# Side-chain requirements of a nanobody against a DUF6193 protein

The target is a DUF6193 family natural product biosynthesis protein from an unclassified Amycolatopsis.

Target sequence: MVLYPEVEAAGTLLAAFRDVLGPDVHLEEMPAWPGRNVVARGRDRSVDTVLGSEKRVFLLQFWARRIHYASGQTADLAAAAGAARDWVAGATPDAMRAAWPFARFGDWADACERGEGVEYMWQQYFAYRDRAPQLVPLRRFIELAMAEPRLRSRYPFTSHGTLGLRPAAEPSPSLGVWVTPGRDGGFRVRGPDREEVRVPDAEAAVARVVSLIG

Starting nanobody, numbered sequentially along the chain: QVQLQESGGGLVQAGGSLRLSCATSTHISSDYAIAWFRQAPGKEREFVAVLIVEADITDYANSVKNRFTISRDNAKNTVYLQMNSLKPEDTAVYYCAAGNWAYFIRGFEEGFNWGQGTQVTVSS

Folding the sequences together gives this model.
């Protein structure tokens, strides 16, 4: 059974997208999975599309600048191509949800459109601080960090029970500060020079992180 | 954000096999890829293998094709790297990384969540 007869006929997924969209959308192919991917690009937006290998599905990822806004999947080539065209042409998350419901533009996309991705992530950490196993030991740190302008302006992430910060919602290197909760209500705080200090509580941890990032 | 823990590294003679595991803290959504990278002393980290989880799309570095196989067990939230016909050149710290599959295509390694690595040493 041929899963993608239109792609085989066109030769590549990019060519199949071109057949649907005509000449006015910039399309390129990335090196991974030759013939089975296509990137639509606009001024500061793009959509990656790849083919599934075992069943008919077009997998889409929607971007603005370097921030990932939404994911989607559909079995319909024209829908995949149309959603990609509309996004790179500047459609809002609301318009995308209305026209292309398979494209999952959610609250993160709305926050990013408003420039509030960092705030959104702190709100998520706060909302789940009593439930998510990786956040429960950090709950008091999270509460205090959100009251500190110099910390709440930085994007939080966690790895192996440790909280780190990076400058913004766009992917970038961390600031080199790491906060690890201890068993006694204290914390270990590591700085960019790899020096680690133990502090007795979350208030001291916040103060130490502020001193390290300036 | 998903947390990753590698295991299964060790010392093995050339021609031998090892299976590395990457346990994830949560169920991995269809948006995600799990990838293995490796870094030998004094060298840059390099791509080894990738799996786009829901679509079962895989790819491999040319240096490991036909010797390494990436696979998953959704019930255990674990991705495996089966390494056969090991060579001394495969000696490295192996890292698993997870994130939206488009970060892999775009090479945005800062967008991945990384494990801490597991050492594989292949003796001649």
């Amino acid at each position: 059974m041929v899963l993608y007869p239109e792609v085989e006929a066109a030769g590549t997924l990019l060519a199949a997208f071109r057949d649907v969209l005509g000449p006015d959308v910039h399309l390129e192919e990335m090196p991974a999975w030759p013939g089975r991917n296509v990137v639509a690009r606009g001024r500061d937006r793009s959509v990656d599309t790849v083919l599934g290998s075992e069943k008919r599905v077009f997998l889409l990822q929607f971007w603005a600048r370097r921030i990932h806004y939404a994911s989607g999947q559909t079995a319909d080539l024209a829908a995949a191509a149309g959603a990609a065209r509309d996004w790179v042409a500047g459609a809002t998350p609301d318009a995308m949800r209305a026209a292309w419901p398979f494209a999952r533009f959610g609250d993160w996309a709305d926050a990013c459109e408003r420039g509030e991705g960092v705030e959104y992530m702190w709100q998520q950490y706060f909302a789940y601080r009593d439930r998510a196993p990786q956040l429960v030991p950090l709950r008091r740190f999270i509460e205090l960090a959100m009251a500190e302008p110099r910390l709440r302006s930085r994007y939080p992430f966690t790895s192996h029970g440790t909280l780190g910060l990076r400058p913004a919602a766009e992917p970038s290197p961390s600031l080199g500060v790491w906060v690890t909760p201890g068993r006694d209500g204290g914390f270990r705080v590591r700085g960019p020079d790899r020096e680690e200090v133990r502090v007795p509580d979350a208030e001291a941890a916040v103060a130490r992180v502020v001193s390290l990032i300036g | 954000q998903v947390q990753l823990q590698e295991s299964g590294g060790g010392l093995v003679q050339a021609g031998g096999s090892l299976r590395l595991s990457c346990a994830t803290s949560t169920h991995i959504s269809s948006d995600y890829a799990i990838a293995w990278f490796r870094q030998a002393p004094g060298k840059e980290r390099e791509f080894v293998a990738v799996l786009i989880v829901e679509a079962d799309i895989t790819d491999y570095a040319n240096s490991v094709k036909n010797r390494f196989t990436i696979s998953r067990d959704n019930a255990k939230n674990t991705v495996y790297l089966q390494m056969n016909s090991l060579k001394p050149e495969d000696t490295a710290v192996y890292y698993c990384a997870a994130g939206n599959w488009a970060y892999f295509i775009r090479g945005f390694e800062e967008g991945f969540n990384w494990g801490q690595g597991t050492q594989v040493t292949v003796s001649s």

All structures and binding effects described here are predicted by computation, and none has been measured.

## CDR3 against the target's strands

The first mutant, R106V, replaces a CDR3 arginine that forms a salt bridge with target D48, hydrogen-bonds to S46 and rests against W63, although it also lies near the target's positively charged R41. The mutation is predicted to weaken binding, so the starting design remains the reference, the best design so far. No reliable binding pose emerges for the mutant. Valine is short and uncharged, and probably cannot replace the arginine's polar bonds.

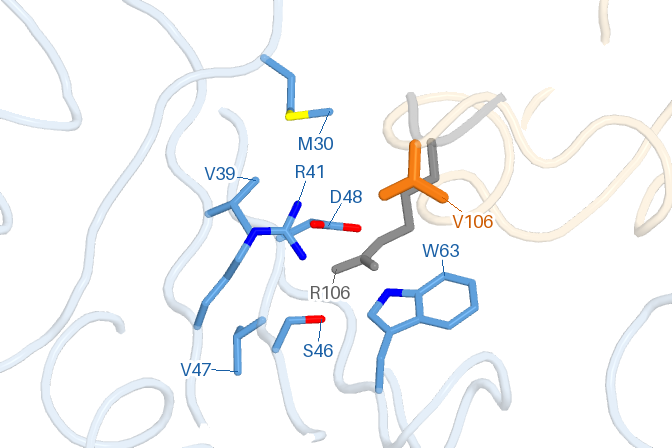
R106V, laid onto the reference pose near target R41, S46, D48 and W63, with the old side chain gray, the new one orange and target residues blue. Dashes in these pictures mark polar contacts in a single prediction; the text goes by what most predictions agree on, which may be fewer bonds.

N100D puts a negative charge on a CDR3 residue that hydrogen-bonds to target Q61 and H68. Predicted binding weakens, and N100 stays. This mutant cannot be placed with confidence either. The site may need the asparagine's amide, which can donate a hydrogen bond where a carboxylate only accepts one.

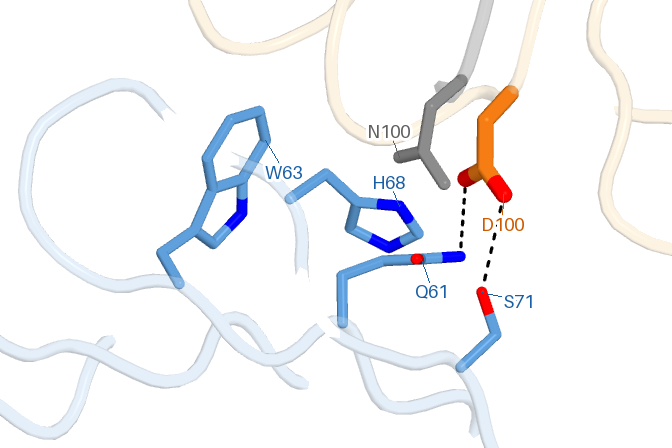
N100D beside target Q61, W63, H68 and S71.

## CDR3 where strands and loops meet

Binder F104 lies against W33, in a loop of the target, and F104V removes its aromatic ring. Predicted binding is essentially unchanged, and the reference keeps F104. Valine still reaches the tryptophan, suggesting that a smaller hydrophobic group is enough here.

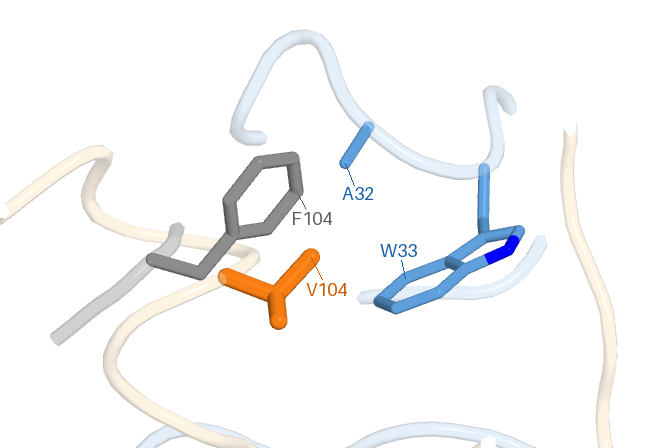
F104V beside target A32 and W33.

G111N adds a side chain where the binder only grazes target P171. The mutation is predicted to strengthen binding, and the mutant becomes the reference. The asparagine settles against target R166, P171 and S172, hydrogen-bonding to R166 and to the backbone of S172. Its neighbours also adjust: binder F108 gains contact with target P171, while binder E110 leaves P171 and S172. The gain could reflect the new bonds, this rearrangement or both.

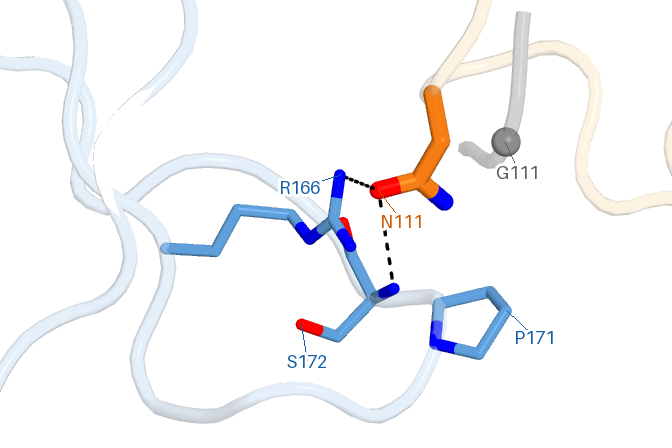
G111N with target R166, P171 and S172.

The double mutant I105L/E110D alters an isoleucine lying against target M30 and W33, and a glutamate that now touches target P173. Together the mutations strengthen predicted binding, and both are carried forward. Binder L105 keeps the old contacts and also reaches target D48, whereas D110 has no persistent partner. In CDR2, A55 gains a backbone-to-backbone hydrogen bond with target S53. A better fit of leucine is plausible, but the effects of the two mutations cannot be separated.

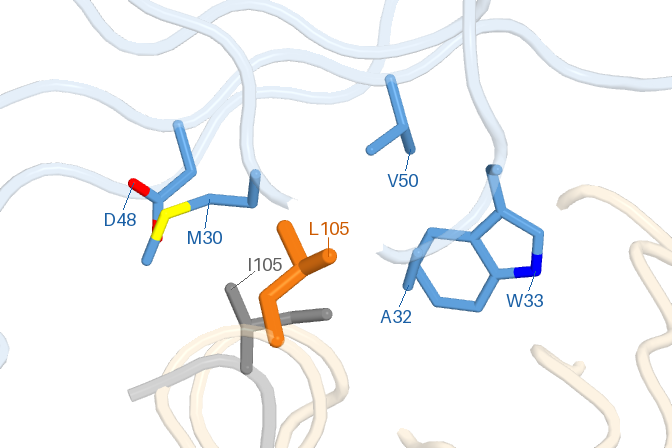
I105L among target M30, W33, D48 and V50.

R106L exchanges the arginine, still bonded to target S46 and D48 and resting on W63, for a hydrophobic residue larger than valine. Binding is predicted to weaken sharply, and the reference stands. The mutant has no dependable pose, but the result suggests that hydrophobic bulk does not compensate for the salt bridge and hydrogen bond.

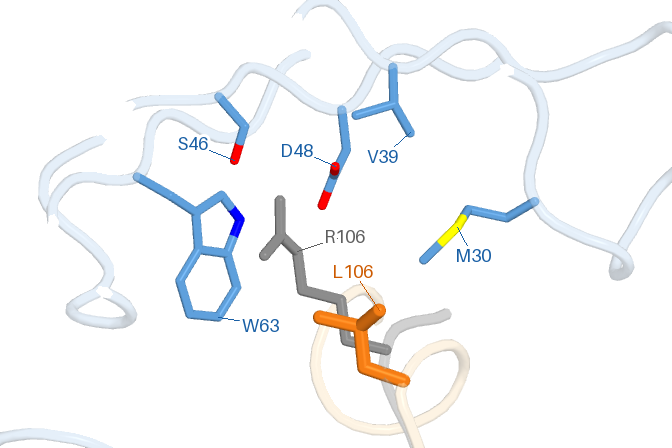
R106L, laid onto the reference pose near target S46, D48 and W63.

L105V shortens the leucine that touches target M30, W33 and D48. This makes little difference to predicted binding, so L105 is retained. Valine holds on to M30 and W33 but loses D48, and a backbone hydrogen bond between framework L4 and target H160 also disappears. The contact between position 105 and target D48 therefore seems dispensable.

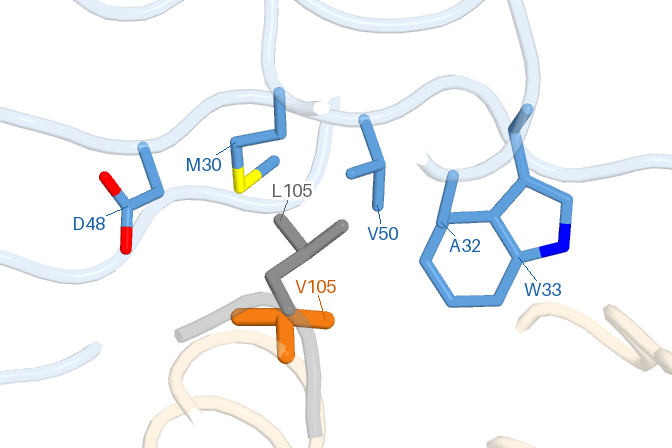
L105V among target M30, W33, D48 and V50.

N111G restores the original glycine, removing a side chain that touches target P171 and hydrogen-bonds to R166 and the S172 backbone. Predicted binding stays about level, and the reference keeps N111. Glycine makes no lasting contact, but binder N100 gains a hydrogen bond to target H68, and binder A102 and L105 gain contacts with target D48 and N37, respectively. These may offset the loss. The earlier benefit of asparagine appears to depend on the surrounding sequence.

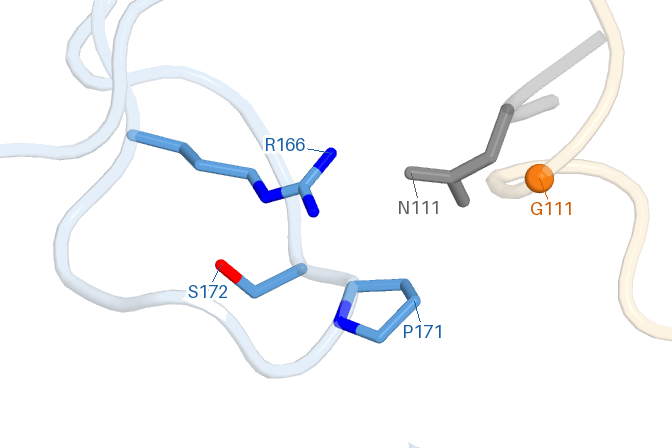
N111G with target R166, P171 and S172.

R106T places a small polar residue where arginine engages target S46, D48 and W63. A large weakening of binding is predicted, and the mutation is discarded. Threonine touches only target M30, and further away the salt bridge between binder D31 and target R104 is lost. As with valine and leucine, the likely problem is the absence of arginine's reach and positive charge.

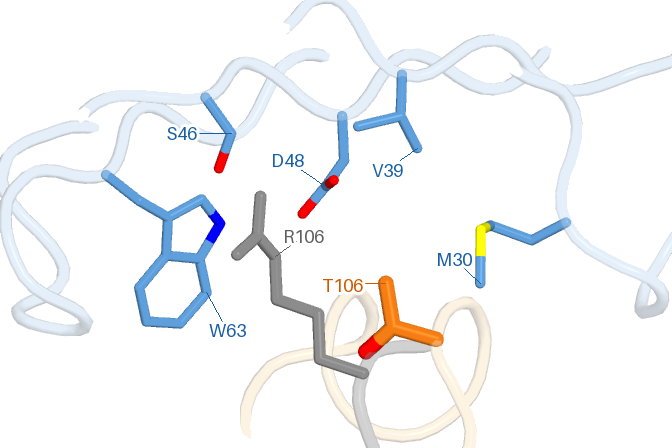
R106T near target M30, S46, D48 and W63.

## CDR2 and CDR3 across the binding face

In CDR2, D59E lengthens by one methylene an acidic side chain that contacts target W33. Binding is predicted to strengthen, making this mutant the reference. Glutamate touches the same tryptophan. Elsewhere, framework Q1 meets target T158, and binder N111 loses its hold on target R166. These contacts do not clearly explain the gain.

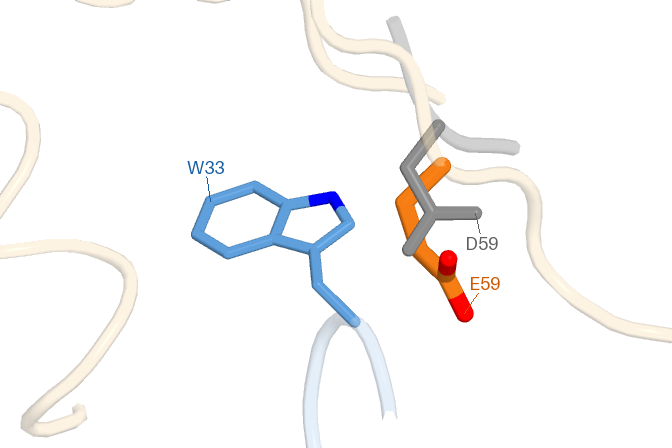
D59E beside target W33.

N100Q makes a similar extension in CDR3, where the asparagine lies against target Q61 and hydrogen-bonds to it. The mutation is predicted to weaken binding and is not kept. Glutamine loses the bond and merely brushes target H68, while contacts shift across CDR1 and CDR2. Taken with N100D, this suggests that the position needs both a neutral amide and the shorter length of asparagine.

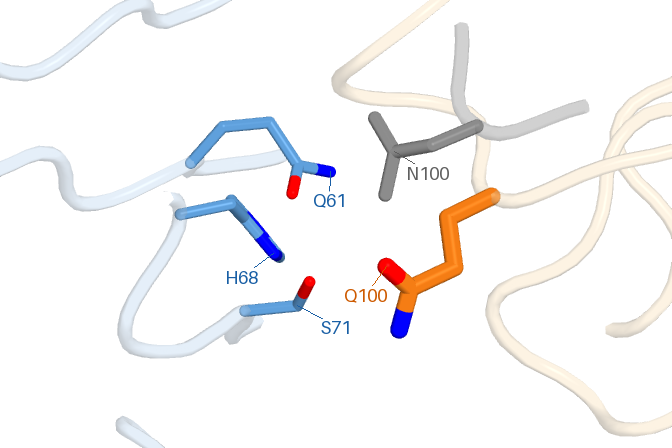
N100Q near target Q61, H68 and S71.

I57S/T58K changes two adjacent CDR2 residues. The isoleucine lies against target W33, V50, L51 and G52, and the threonine has a backbone hydrogen bond with W33. The pair is predicted to strengthen binding, and both mutations enter the reference. Serine stays against W33 and hydrogen-bonds to the backbone of target L51 and S53, while lysine preserves the backbone bond with W33. Binder V50 also comes into contact with that tryptophan. A small hydroxyl group may suit this stretch of target backbone better than a hydrocarbon does, although neither mutation is tested alone.

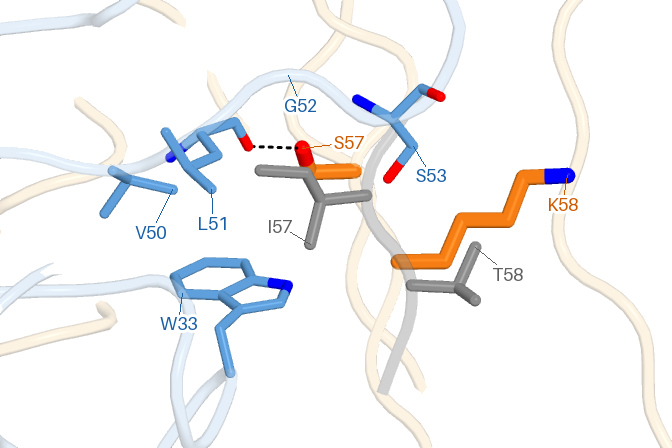
I57S/T58K with target W33, V50, L51, G52 and S53.

R106V is now applied to the updated reference, in which the arginine still bonds to target S46 and D48 and leans on W63. Predicted binding is much weaker, so R106 stays. Once again no reliable pose is found. The gains made elsewhere do not appear to have reduced the dependence on this arginine.

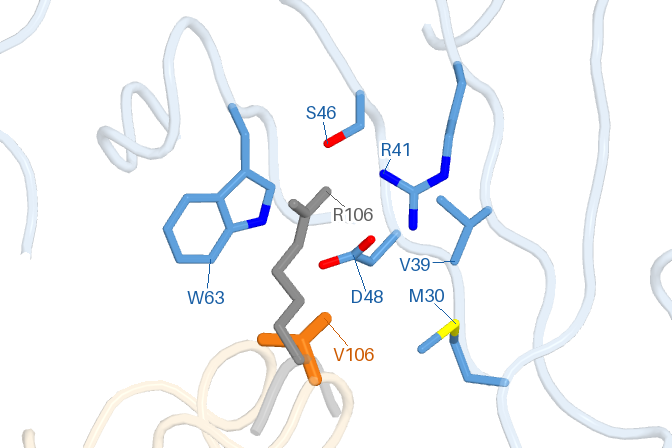
R106V near target R41, S46, D48 and W63.

K58I/L105I introduces isoleucine in both loops, replacing the lysine that has a backbone bond with target W33 and the leucine that touches target M30, W33 and D48. The combination is predicted to weaken binding greatly, and neither mutation is kept. The backbone bond of binder residue 58 moves to target S53, and I105 keeps M30 and D48 but loses W33. The salt bridge from binder D31 to target R104 also disappears. Withdrawal of both positions from the tryptophan may explain the result, but neither mutation can be blamed individually.

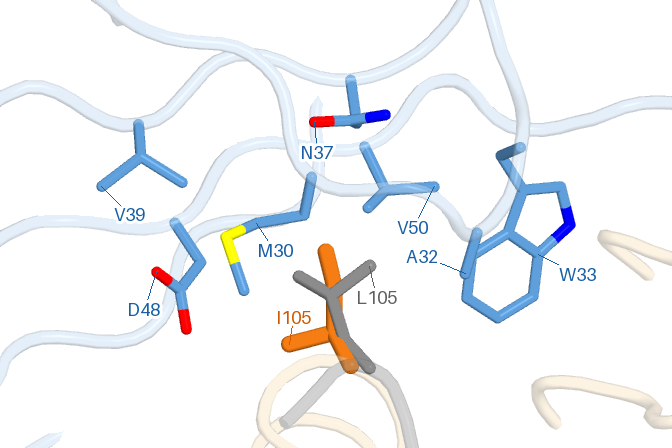
L105I among target M30, W33, N37 and D48.

V50D puts a carboxylate in place of the binder valine that sits against target W33. Predicted binding weakens markedly, and the reference is unchanged. Aspartate touches the tryptophan and even hydrogen-bonds to it, but binder K58 loses its backbone bond to the same residue. Removing water from a charged group beside an aromatic ring probably costs more than the new bond returns.

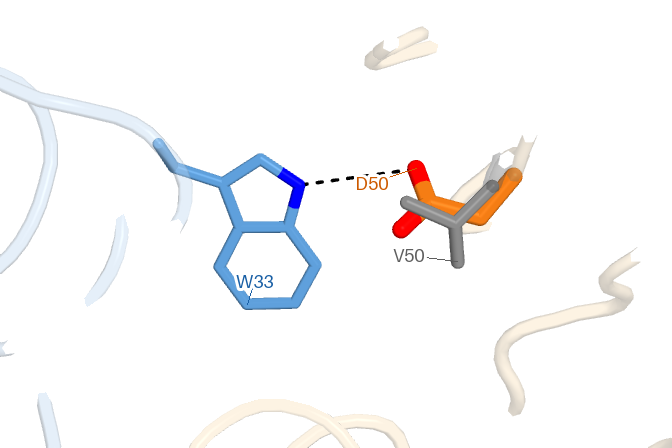
Binder V50D beside target W33.

F108Y adds a hydroxyl to the CDR3 ring that contacts target W63 and P171. No appreciable change in binding is predicted, and F108 remains. Tyrosine makes the same contacts, which suggests that the shared ring supplies them and the hydroxyl adds little.

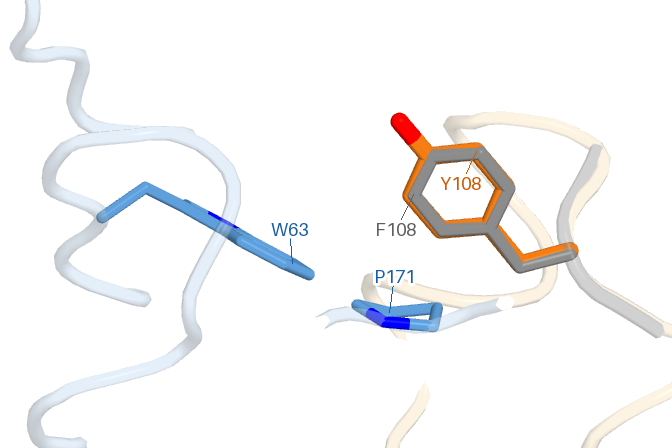
F108Y with target W63 and P171.

## The assembled interface

The best design overall is the reference established by I57S/T58K. It carries I57S/T58K/D59E/I105L/E110D/G111N, has a confidently modelled interface and is predicted to bind far more strongly than the starting nanobody.

Final sequence: QVQLQESGGGLVQAGGSLRLSCATSTHISSDYAIAWFRQAPGKEREFVAVLIVEADSKEYANSVKNRFTISRDNAKNTVYLQMNSLKPEDTAVYYCAAGNWAYFLRGFEDNFNWGQGTQVTVSS

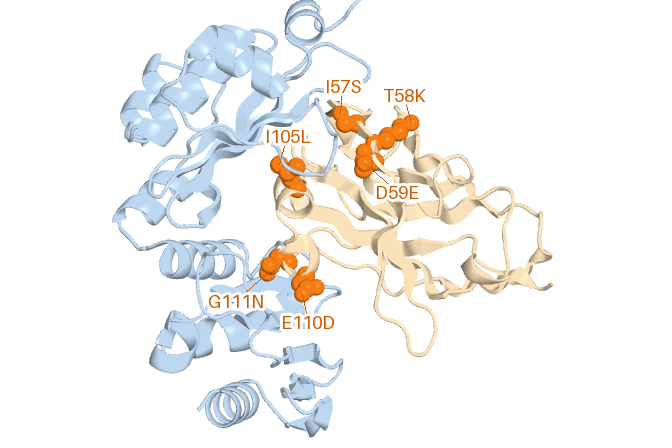
The final complex, with the target pale blue, the binder pale orange and the side chains that differ from the start shown as orange spheres.

The predictions favor a binder whose CDR3 keeps two polar anchors on the target's strands: arginine at 106, long and charged enough to engage target D48 and S46, and asparagine at 100, bonded to target Q61. Binder W101, A102 and Y103 cover the adjoining surface, and D31 pairs with target R104, although no mutant tests these positions.

Around target W33, the predictions favor hydrophobic side chains at binder positions 50, 104 and 105, with valine tolerated at the latter two. Beside them, the preferred CDR2 has serine at 57 bonding to the target backbone, together with lysine at 58 and glutamate at 59. The edge near target P171 is more permissive: phenylalanine or tyrosine serves at binder position 108, and asparagine at 111 helps in one background but is dispensable in another.

The changes to avoid in the binder are a shorter, uncharged residue at 106, an acid or a longer amide at 100, a negative charge at 50, and the pairing of isoleucines at 58 and 105.